Designing a minibinder against Fusobacterium coproporphyrinogen III oxidase

The target was coproporphyrinogen III oxidase from Fusobacterium, possibly a single domain of it.

Target sequence: MLKHDFGIIGEKKEVFLEDNLILYMIDSFEWIKTLSGLEENVEKYGLNYHGITYFKGESITKLKNIILHWINIFSLGEDVIELRGMYYINSGKHSYGKYKKKYLIESLEKLVILCEKAEKENKIIKHWGI

Starting binder sequence: MSEEIYRMLIDMARKIGLPERHIEVLKRVVKRYGKAELEAMFDRLKSQGLSDEEALDHLVNSLLNIEN

Predicted starting complex, target first:
Amino acid sequence: MLKHDFGIIGEKKEVFLEDNLILYMIDSFEWIKTLSGLEENVEKYGLNYHGITYFKGESITKLKNIILHWINIFSLGEDVIELRGMYYINSGKHSYGKYKKKYLIESLEKLVILCEKAEKENKIIKHWGI
Amino acid sequence: MSEEIYRMLIDMARKIGLPERHIEVLKRVVKRYGKAELEAMFDRLKSQGLSDEEALDHLVNSLLNIEN
Repeated sequence: MLKHDFGIIGEKKEVFLEDNLILYMIDSFEWIKTLSGLEENVEKYGLNYHGITYFKGESITKLKNIILHWINIFSLGEDVIELRGMYYINSGKHSYGKYKKKYLIESLEKLVILCEKAEKENKIIKHWGI
Repeated sequence: MSEEIYRMLIDMARKIGLPERHIEVLKRVVKRYGKAELEAMFDRLKSQGLSDEEALDHLVNSLLNIEN
């Protein structure tokens, strides 16, 4: 299964989120100012689905709050949640994954904890897409 | 730019039956990326367990649907 990596720059710990989960939430990430590179400071909005995205400062707080609201939304779901992912033109179908609700929420909770640590330590979160 | 990765993506788009108009859009979208970037994206997908064809299929669709 395809997964996205989140981590704090300079630390080994990583949080992995399912691609279908990222795709389900991806439009909400467009509300976050992000960076494509640290040296060029190229500002944009949202995730680079392929490649690297950096979150720093207030953008980490915004990411955290968006994820907290997604946790609340998913908490309303059944014990098994089906997520629609990438649309494949040749089949005319989305990819689908069935996930235990608890698994999805735990992965999101790990990301919240990562955000809280980065906020407290004034560090940068790096996302590595697929 | 490497002809191989660009050609592989365009060939996959034709193989999966995209209309010529969408293929022309794909050509424009892929030019936003360097050879090394596209190869890294392809390799990243394969490192997560996709075959060559699965990775190309995914990239064609993500470049058109998400990165356009």

All structures and binding effects described here were computed, not measured.

1. The first variant carried L64Q, in helix 4 of the binder, where the leucine only grazed target I89. Predicted affinity was about the same, and the starting design remained the current lead. Glutamine rested more fully against I89, while binder D57 lost contact with target Y88, so a small gain may have offset a small loss.

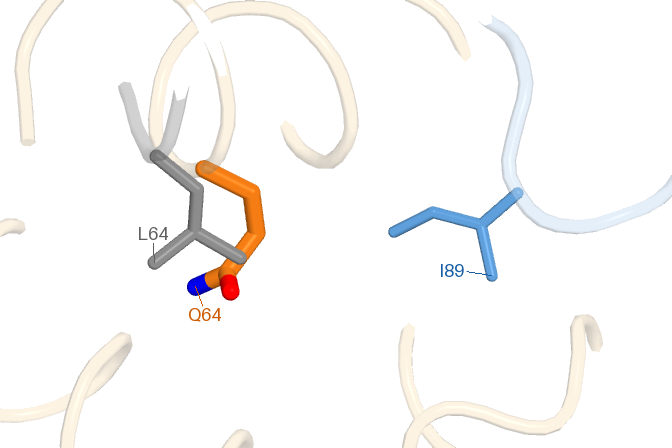
L64Q beside target I89, with the old side chain gray, the new one orange and target residues blue. Each close-up shows one of several predicted models, with close polar atoms joined by dashes; some don't hold up in repeat predictions, and the text doesn't count them.

2. N61R, N65E, I66A and E67F changed helix 4 together. On the target, the two asparagines had hydrogen-bonded to the backbone of I89 and Y87 respectively, the isoleucine had touched Y49 and M86, and the glutamate H50. Computed binding went down sharply, and the substitutions were dropped. No reliable complex was modelled, so the loss could not be assigned to any one of them.

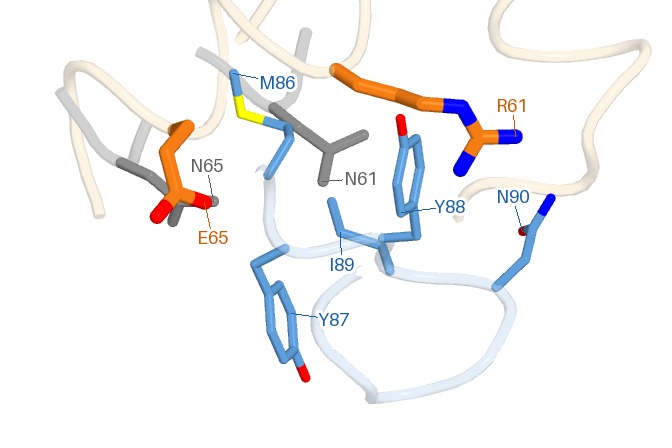
N61R and N65E with target M86, Y87, Y88, I89 and N90.

3. R44A shortened an arginine in helix 3 that formed a salt bridge with target D5, hydrogen-bonded to the backbone of W128 and G129, and lay against W128 and I130. Predicted affinity hardly changed, and the arginine was kept. Alanine merely brushed target I130, so the contacts did not explain the tolerance. Exposed polar bonds can contribute little, since forming them means giving up bonds to water.

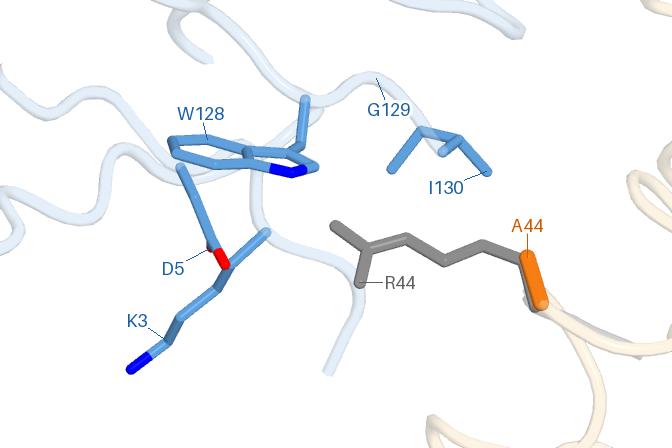
R44A with target K3, D5, W128, G129 and I130.

4. The next variant combined Q48N in helix 3 with L59V, N61F and N65D in helix 4. The glutamine had touched target L2 and bonded to the K3 backbone, the leucine had met target H50, and both asparagines had bonded to the target backbone. Predicted affinity was far lower, and the variant was discarded. It had no dependable pose. Disturbing three backbone hydrogen bonds at once was a plausible cause.

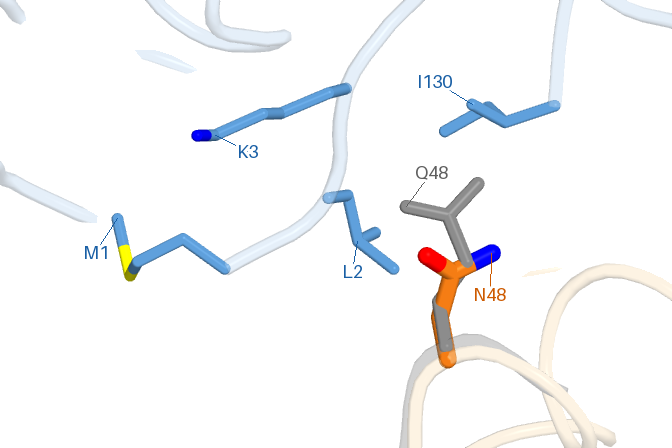
Q48N, laid onto the earlier design's pose, with target M1, L2, K3 and I130.

5. L45V in helix 3 came with H58L, S62I and I66Y in helix 4. On the target, the leucine had covered L2 and I130, the histidine had hydrogen-bonded to Y49 and Y88, the serine had bonded to H50, and the isoleucine had touched Y49 and M86. Computed binding went down steeply, leaving the current lead in place. The binder could not be placed with confidence. Lost hydrogen bonds and crowding near target Y49 were both possible reasons.

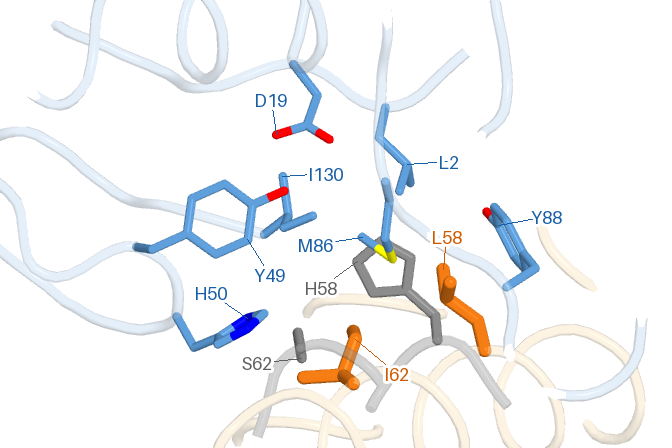
H58L and S62I with target L2, D19, Y49, H50, M86 and Y88.

6. N61Q added one methylene to a helix 4 residue that touched target M86, Y88 and I89 and bonded to the I89 backbone. Computed binding went up, and this variant became the current lead. Glutamine kept the backbone bond and added one to target N90, probably through its longer reach. Binder L18 also gained contact with target N90, and binder H22 and N65 with target I89, although binder D57 and H58 lost interactions with target Y88.

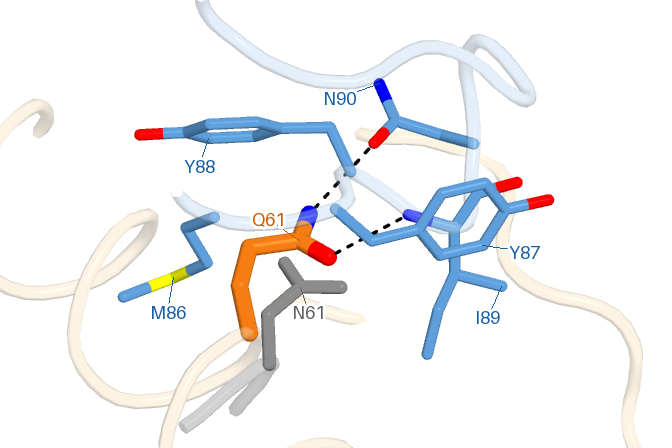
N61Q with target M86, Y87, Y88, I89 and N90.

7. L18F, L45I, Q48N and D57N were tried together. L18, in a binder loop, had lain against target I89 and N90. Binder L45 and Q48 had both touched target L2, with Q48 bonding to the target K3 backbone, and binder D57 had skimmed target Y88. Predicted affinity was much lower, and none was retained. No trustworthy pose emerged to show why, but even conservative substitutions alter shape and reach, and their effects may have accumulated.

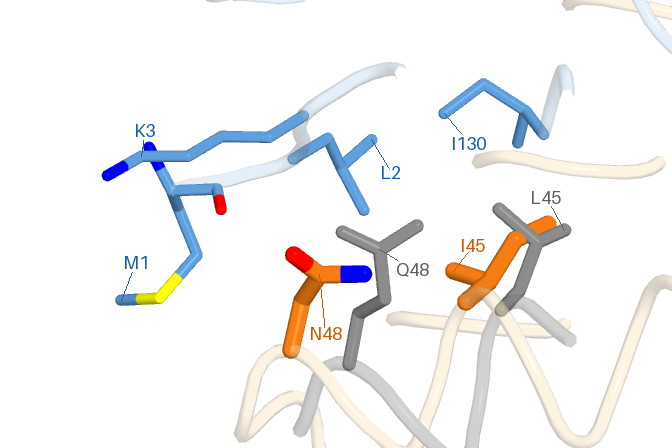
Q48N and L45I with target M1, L2, K3 and I130.

8. Q48L alone replaced the helix 3 glutamine that touched target L2 and bonded to the K3 backbone. Computed binding went down, so glutamine stayed. Leucine made contact with target L2 and I130 but could not supply the hydrogen bond, and binder R44 lost its bond to the target W128 backbone. Extra nonpolar contact apparently did not repay those losses.

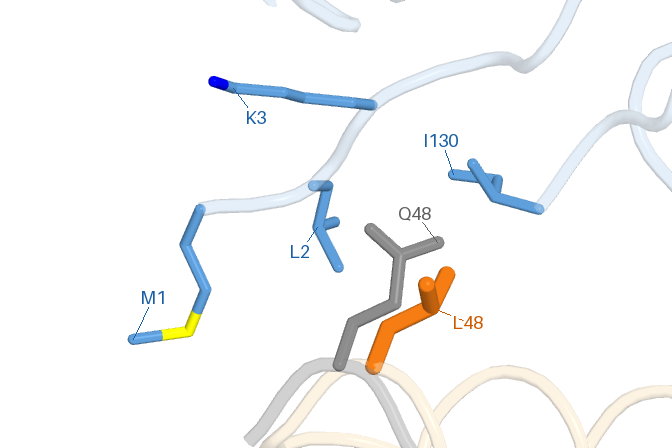
Q48L with target M1, L2, K3 and I130.

9. This variant combined H22Q in helix 2, L38V in helix 3, and H58Y and I66F in helix 4. Binder H22 had touched target I89, while binder L38 had no lasting target contact. Binder H58 had met target L2, M86 and I130 and bonded to target Y49, which binder I66 also touched.

Predicted affinity was higher, and all four substitutions entered the current lead. The tyrosine hydrogen-bonded to target D19 as well as Y49, and the phenylalanine spread across target L23, Y49 and M86. The new glutamine barely reached the target, and the valine made no steady contact. The two larger rings were the likeliest contributors, although this variant could not separate their effects.

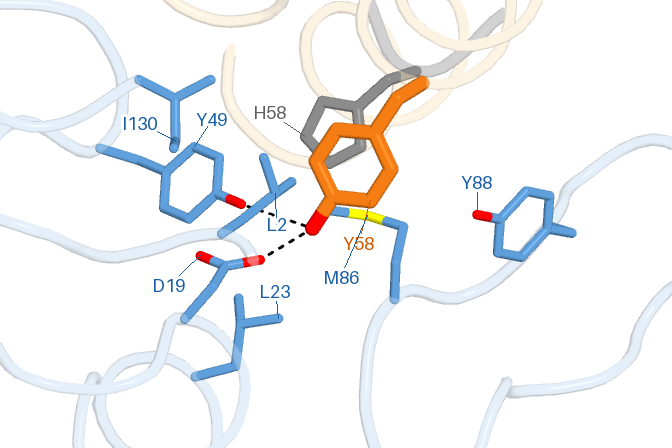
H58Y with target L2, D19, L23, Y49, M86, Y88 and I130.

10. F66L exchanged the helix 4 ring lying on target L23, Y49 and M86 for a smaller aliphatic side chain. Predicted affinity was lower, and phenylalanine was kept. Of those three target residues, leucine reached only Y49, and binder S62 lost its own contact with that tyrosine. Hydrophobicity alone seemed insufficient without the size to span the patch.

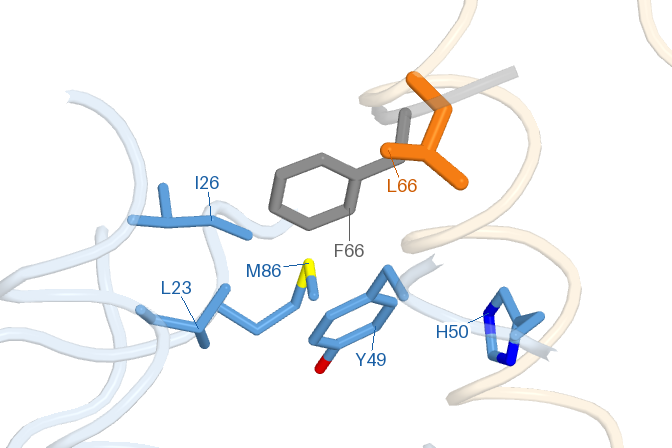
F66L with target L23, I26, Y49, H50 and M86.

11. L18S, R44K, Q48G and L59I came next. On the target, the loop leucine had touched I89 and N90, the arginine had bonded to D5 and the backbone of K3, W128 and G129, the glutamine had bonded to the K3 backbone, and the helix 4 leucine had grazed H50. Computed binding went down heavily, and the current lead stood. No convincing complex was found. Several contacts were put at risk together, and glycine may also have loosened helix 3.

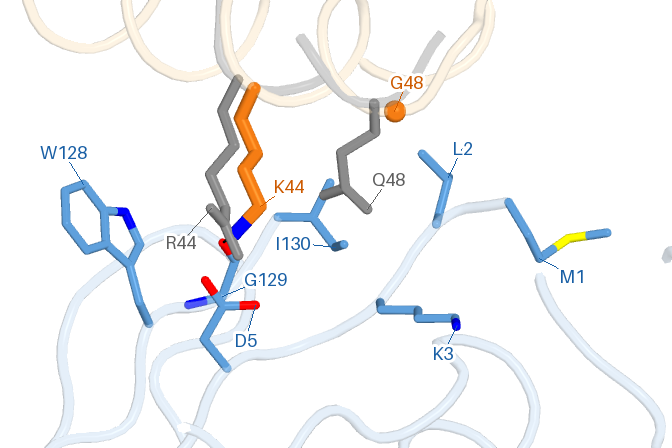
R44K and Q48G with target M1, L2, K3, D5, W128, G129 and I130.

12. R44I alone replaced that helix 3 arginine, with its salt bridge to target D5 and its bonds to the target backbone. Predicted affinity was far lower, and the substitution was rejected. Isoleucine touched only target I130. Lost bonds were an incomplete explanation, because alanine had been tolerated in the starting design. The β-branched side chain may have fitted the helix poorly, or the current lead may have come to depend more on arginine.

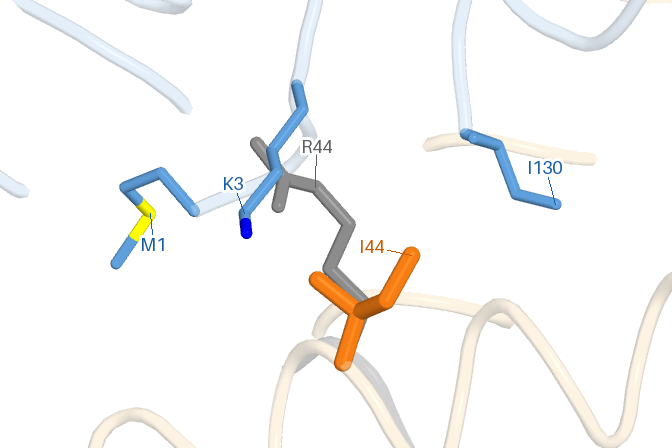
R44I, with the old binder laid onto the new pose, beside target M1, K3 and I130.

13. N65S shortened a helix 4 residue that touched target M86 and hydrogen-bonded to the Y87 backbone. Computed binding went down, and asparagine remained. Serine made only glancing contact with both target residues. Its hydroxyl could form hydrogen bonds in principle, but probably fell short of this strand.

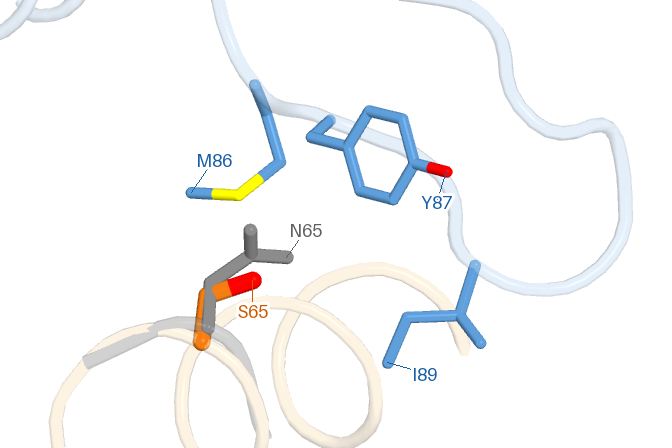
N65S with target M86, Y87 and I89.

14. F66A cut the ring resting on target L23, Y49 and M86 back to a methyl group. Predicted affinity was lower, so the current lead was unchanged. Alanine held no steady target contact, and binder S62 again lost target Y49. As with leucine, the likely cost was leaving the hydrophobic patch uncovered.

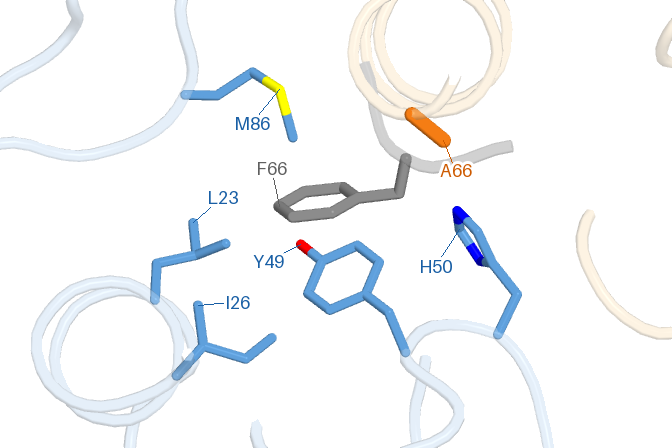
F66A with target L23, I26, Y49, H50 and M86.

15. L18I in the loop was combined with D57N, Y58F and E67G in helix 4. On the target, the leucine had touched I89 and N90, the aspartate had brushed Y88, the tyrosine had bonded to D19 and Y49, and the glutamate had bonded to H50. Computed binding went down, and the variant was set aside. Isoleucine and asparagine kept similar contacts. Phenylalanine still covered target L2 and M86 but lacked the bonding hydroxyl, and glycine lost target H50. Either loss could have been responsible.

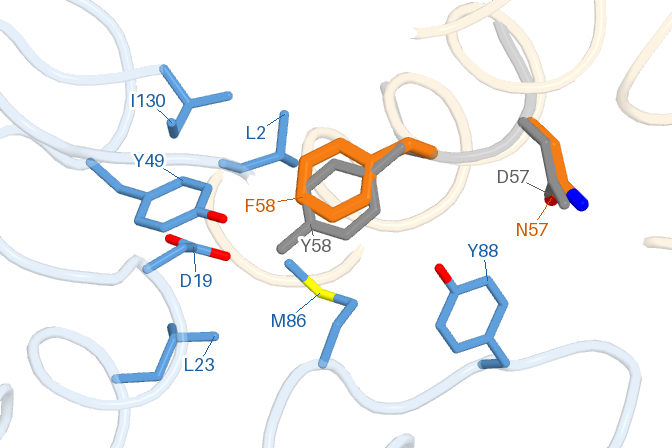
Y58F and D57N with target L2, D19, L23, Y49, M86, Y88 and I130.

16. L18I was then tested alone, at the loop position facing target I89 and N90. Computed binding stayed about level, and leucine was kept. Isoleucine held both contacts, and the backbone of binder I16 gained a bond to target N90, while binder M41 lost target I130. The two isomers seemed interchangeable here, which suggested that the previous variant's loss came from its other substitutions.

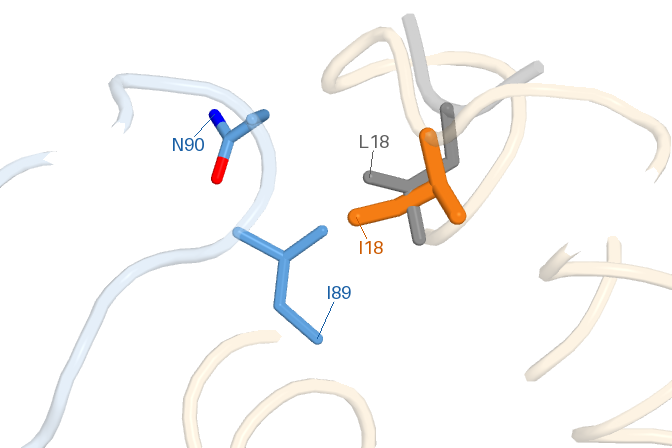
L18I with target I89 and N90.

17. M41R replaced a helix 3 methionine that lay against target H50 and I130. Predicted affinity was higher, making this variant the current lead. Arginine preserved both contacts and added a hydrogen bond to the target I130 backbone. Its long stem probably stood in for methionine while its charged tip supplied the bond. Binder I16 also gained a backbone bond to target N90, and binder F66 reached target I26.

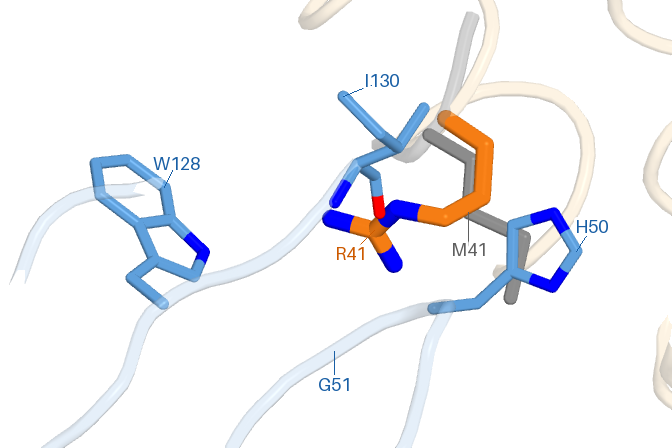
M41R with target H50, G51, W128 and I130.

18. Y58G removed the helix 4 side chain that covered target L2 and M86 and bonded to D19 and Y49. Computed binding went down drastically, and tyrosine was retained. The model no longer settled on a reliable pose. Losing both ring and hydroxyl probably emptied a central part of the interface, and glycine may have destabilized the helix as well.

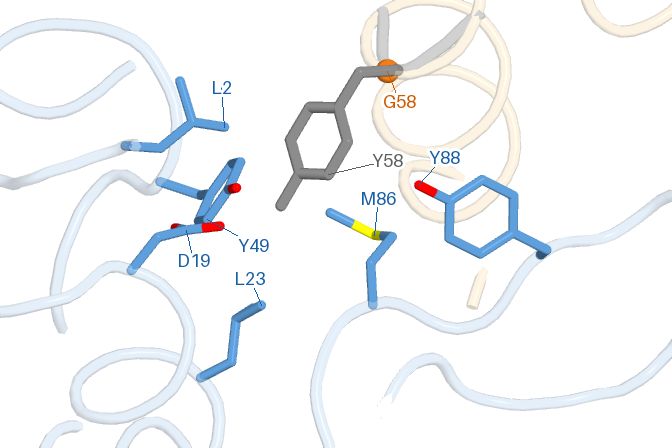
Y58G, laid onto the earlier design's pose, with target L2, D19, L23, Y49, M86 and Y88.

19. R41M in helix 3 was combined with L63F, L64E and F66A in helix 4. On the target, the arginine had bonded to the I130 backbone, the leucines had grazed H50 and touched I89 respectively, and the phenylalanine had covered L23, I26, Y49 and M86. Predicted affinity was much lower, and the substitutions were discarded. No credible pose was obtained. Methionine at 41 and alanine at 66 had each fared worse in single comparisons, so those costs may have combined with effects of the other two substitutions.

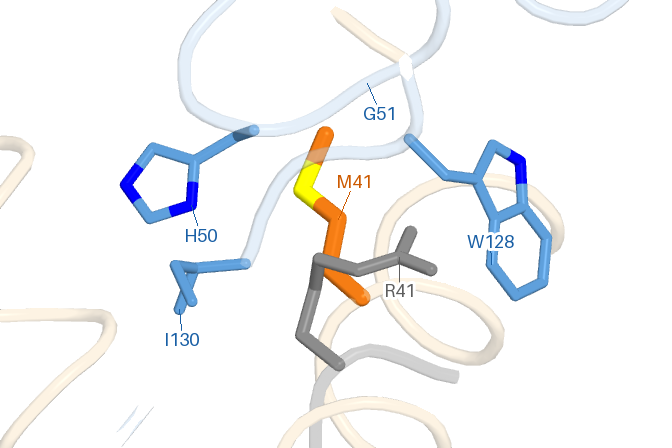
R41M with target H50, G51, W128 and I130.

The best design overall was variant 17, carrying H22Q, L38V, M41R, H58Y, N61Q and I66F. Its predicted affinity was far higher than that of the starting design, and its interface was modelled with confidence.

Final binder sequence: MSEEIYRMLIDMARKIGLPERQIEVLKRVVKRYGKAEVEARFDRLKSQGLSDEEALDYLVQSLLNFEN

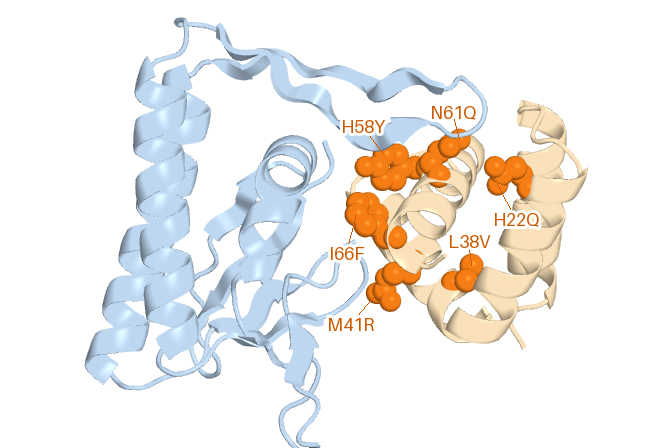
The final complex, with the target pale blue, the binder pale orange and side chains that differ from the start as orange spheres.

The predictions favored an interface carried by binder helices 3 and 4. In helix 4, they preferred tyrosine at 58, its ring against target L2 and M86 and its polar tip reaching D19 and Y49, and a large hydrophobic ring at 66 over target L23, I26, Y49 and M86. Along target Y87 to N90, they favored amides of sufficient reach, glutamine at binder 61 and asparagine at 65.

In helix 3, they favored arginine at 41 and glutamine at 48, bonding to the target backbone at I130 and K3 respectively. Arginine at 44, facing target D5, was the safest choice, although alanine was tolerated in the starting design. Binder positions 18 and 64, beside target I89, allowed some variation. Binder L45, S62 and E67 also contacted the target but were never changed alone.

The predictions argued against shrinking binder residues 58, 65 or 66, placing isoleucine at 44, or trading the hydrogen bond at 48 for nonpolar contact. Changing several contact residues together usually lowered computed binding, while each gain came with longer or larger side chains that kept key contacts and reached a new partner.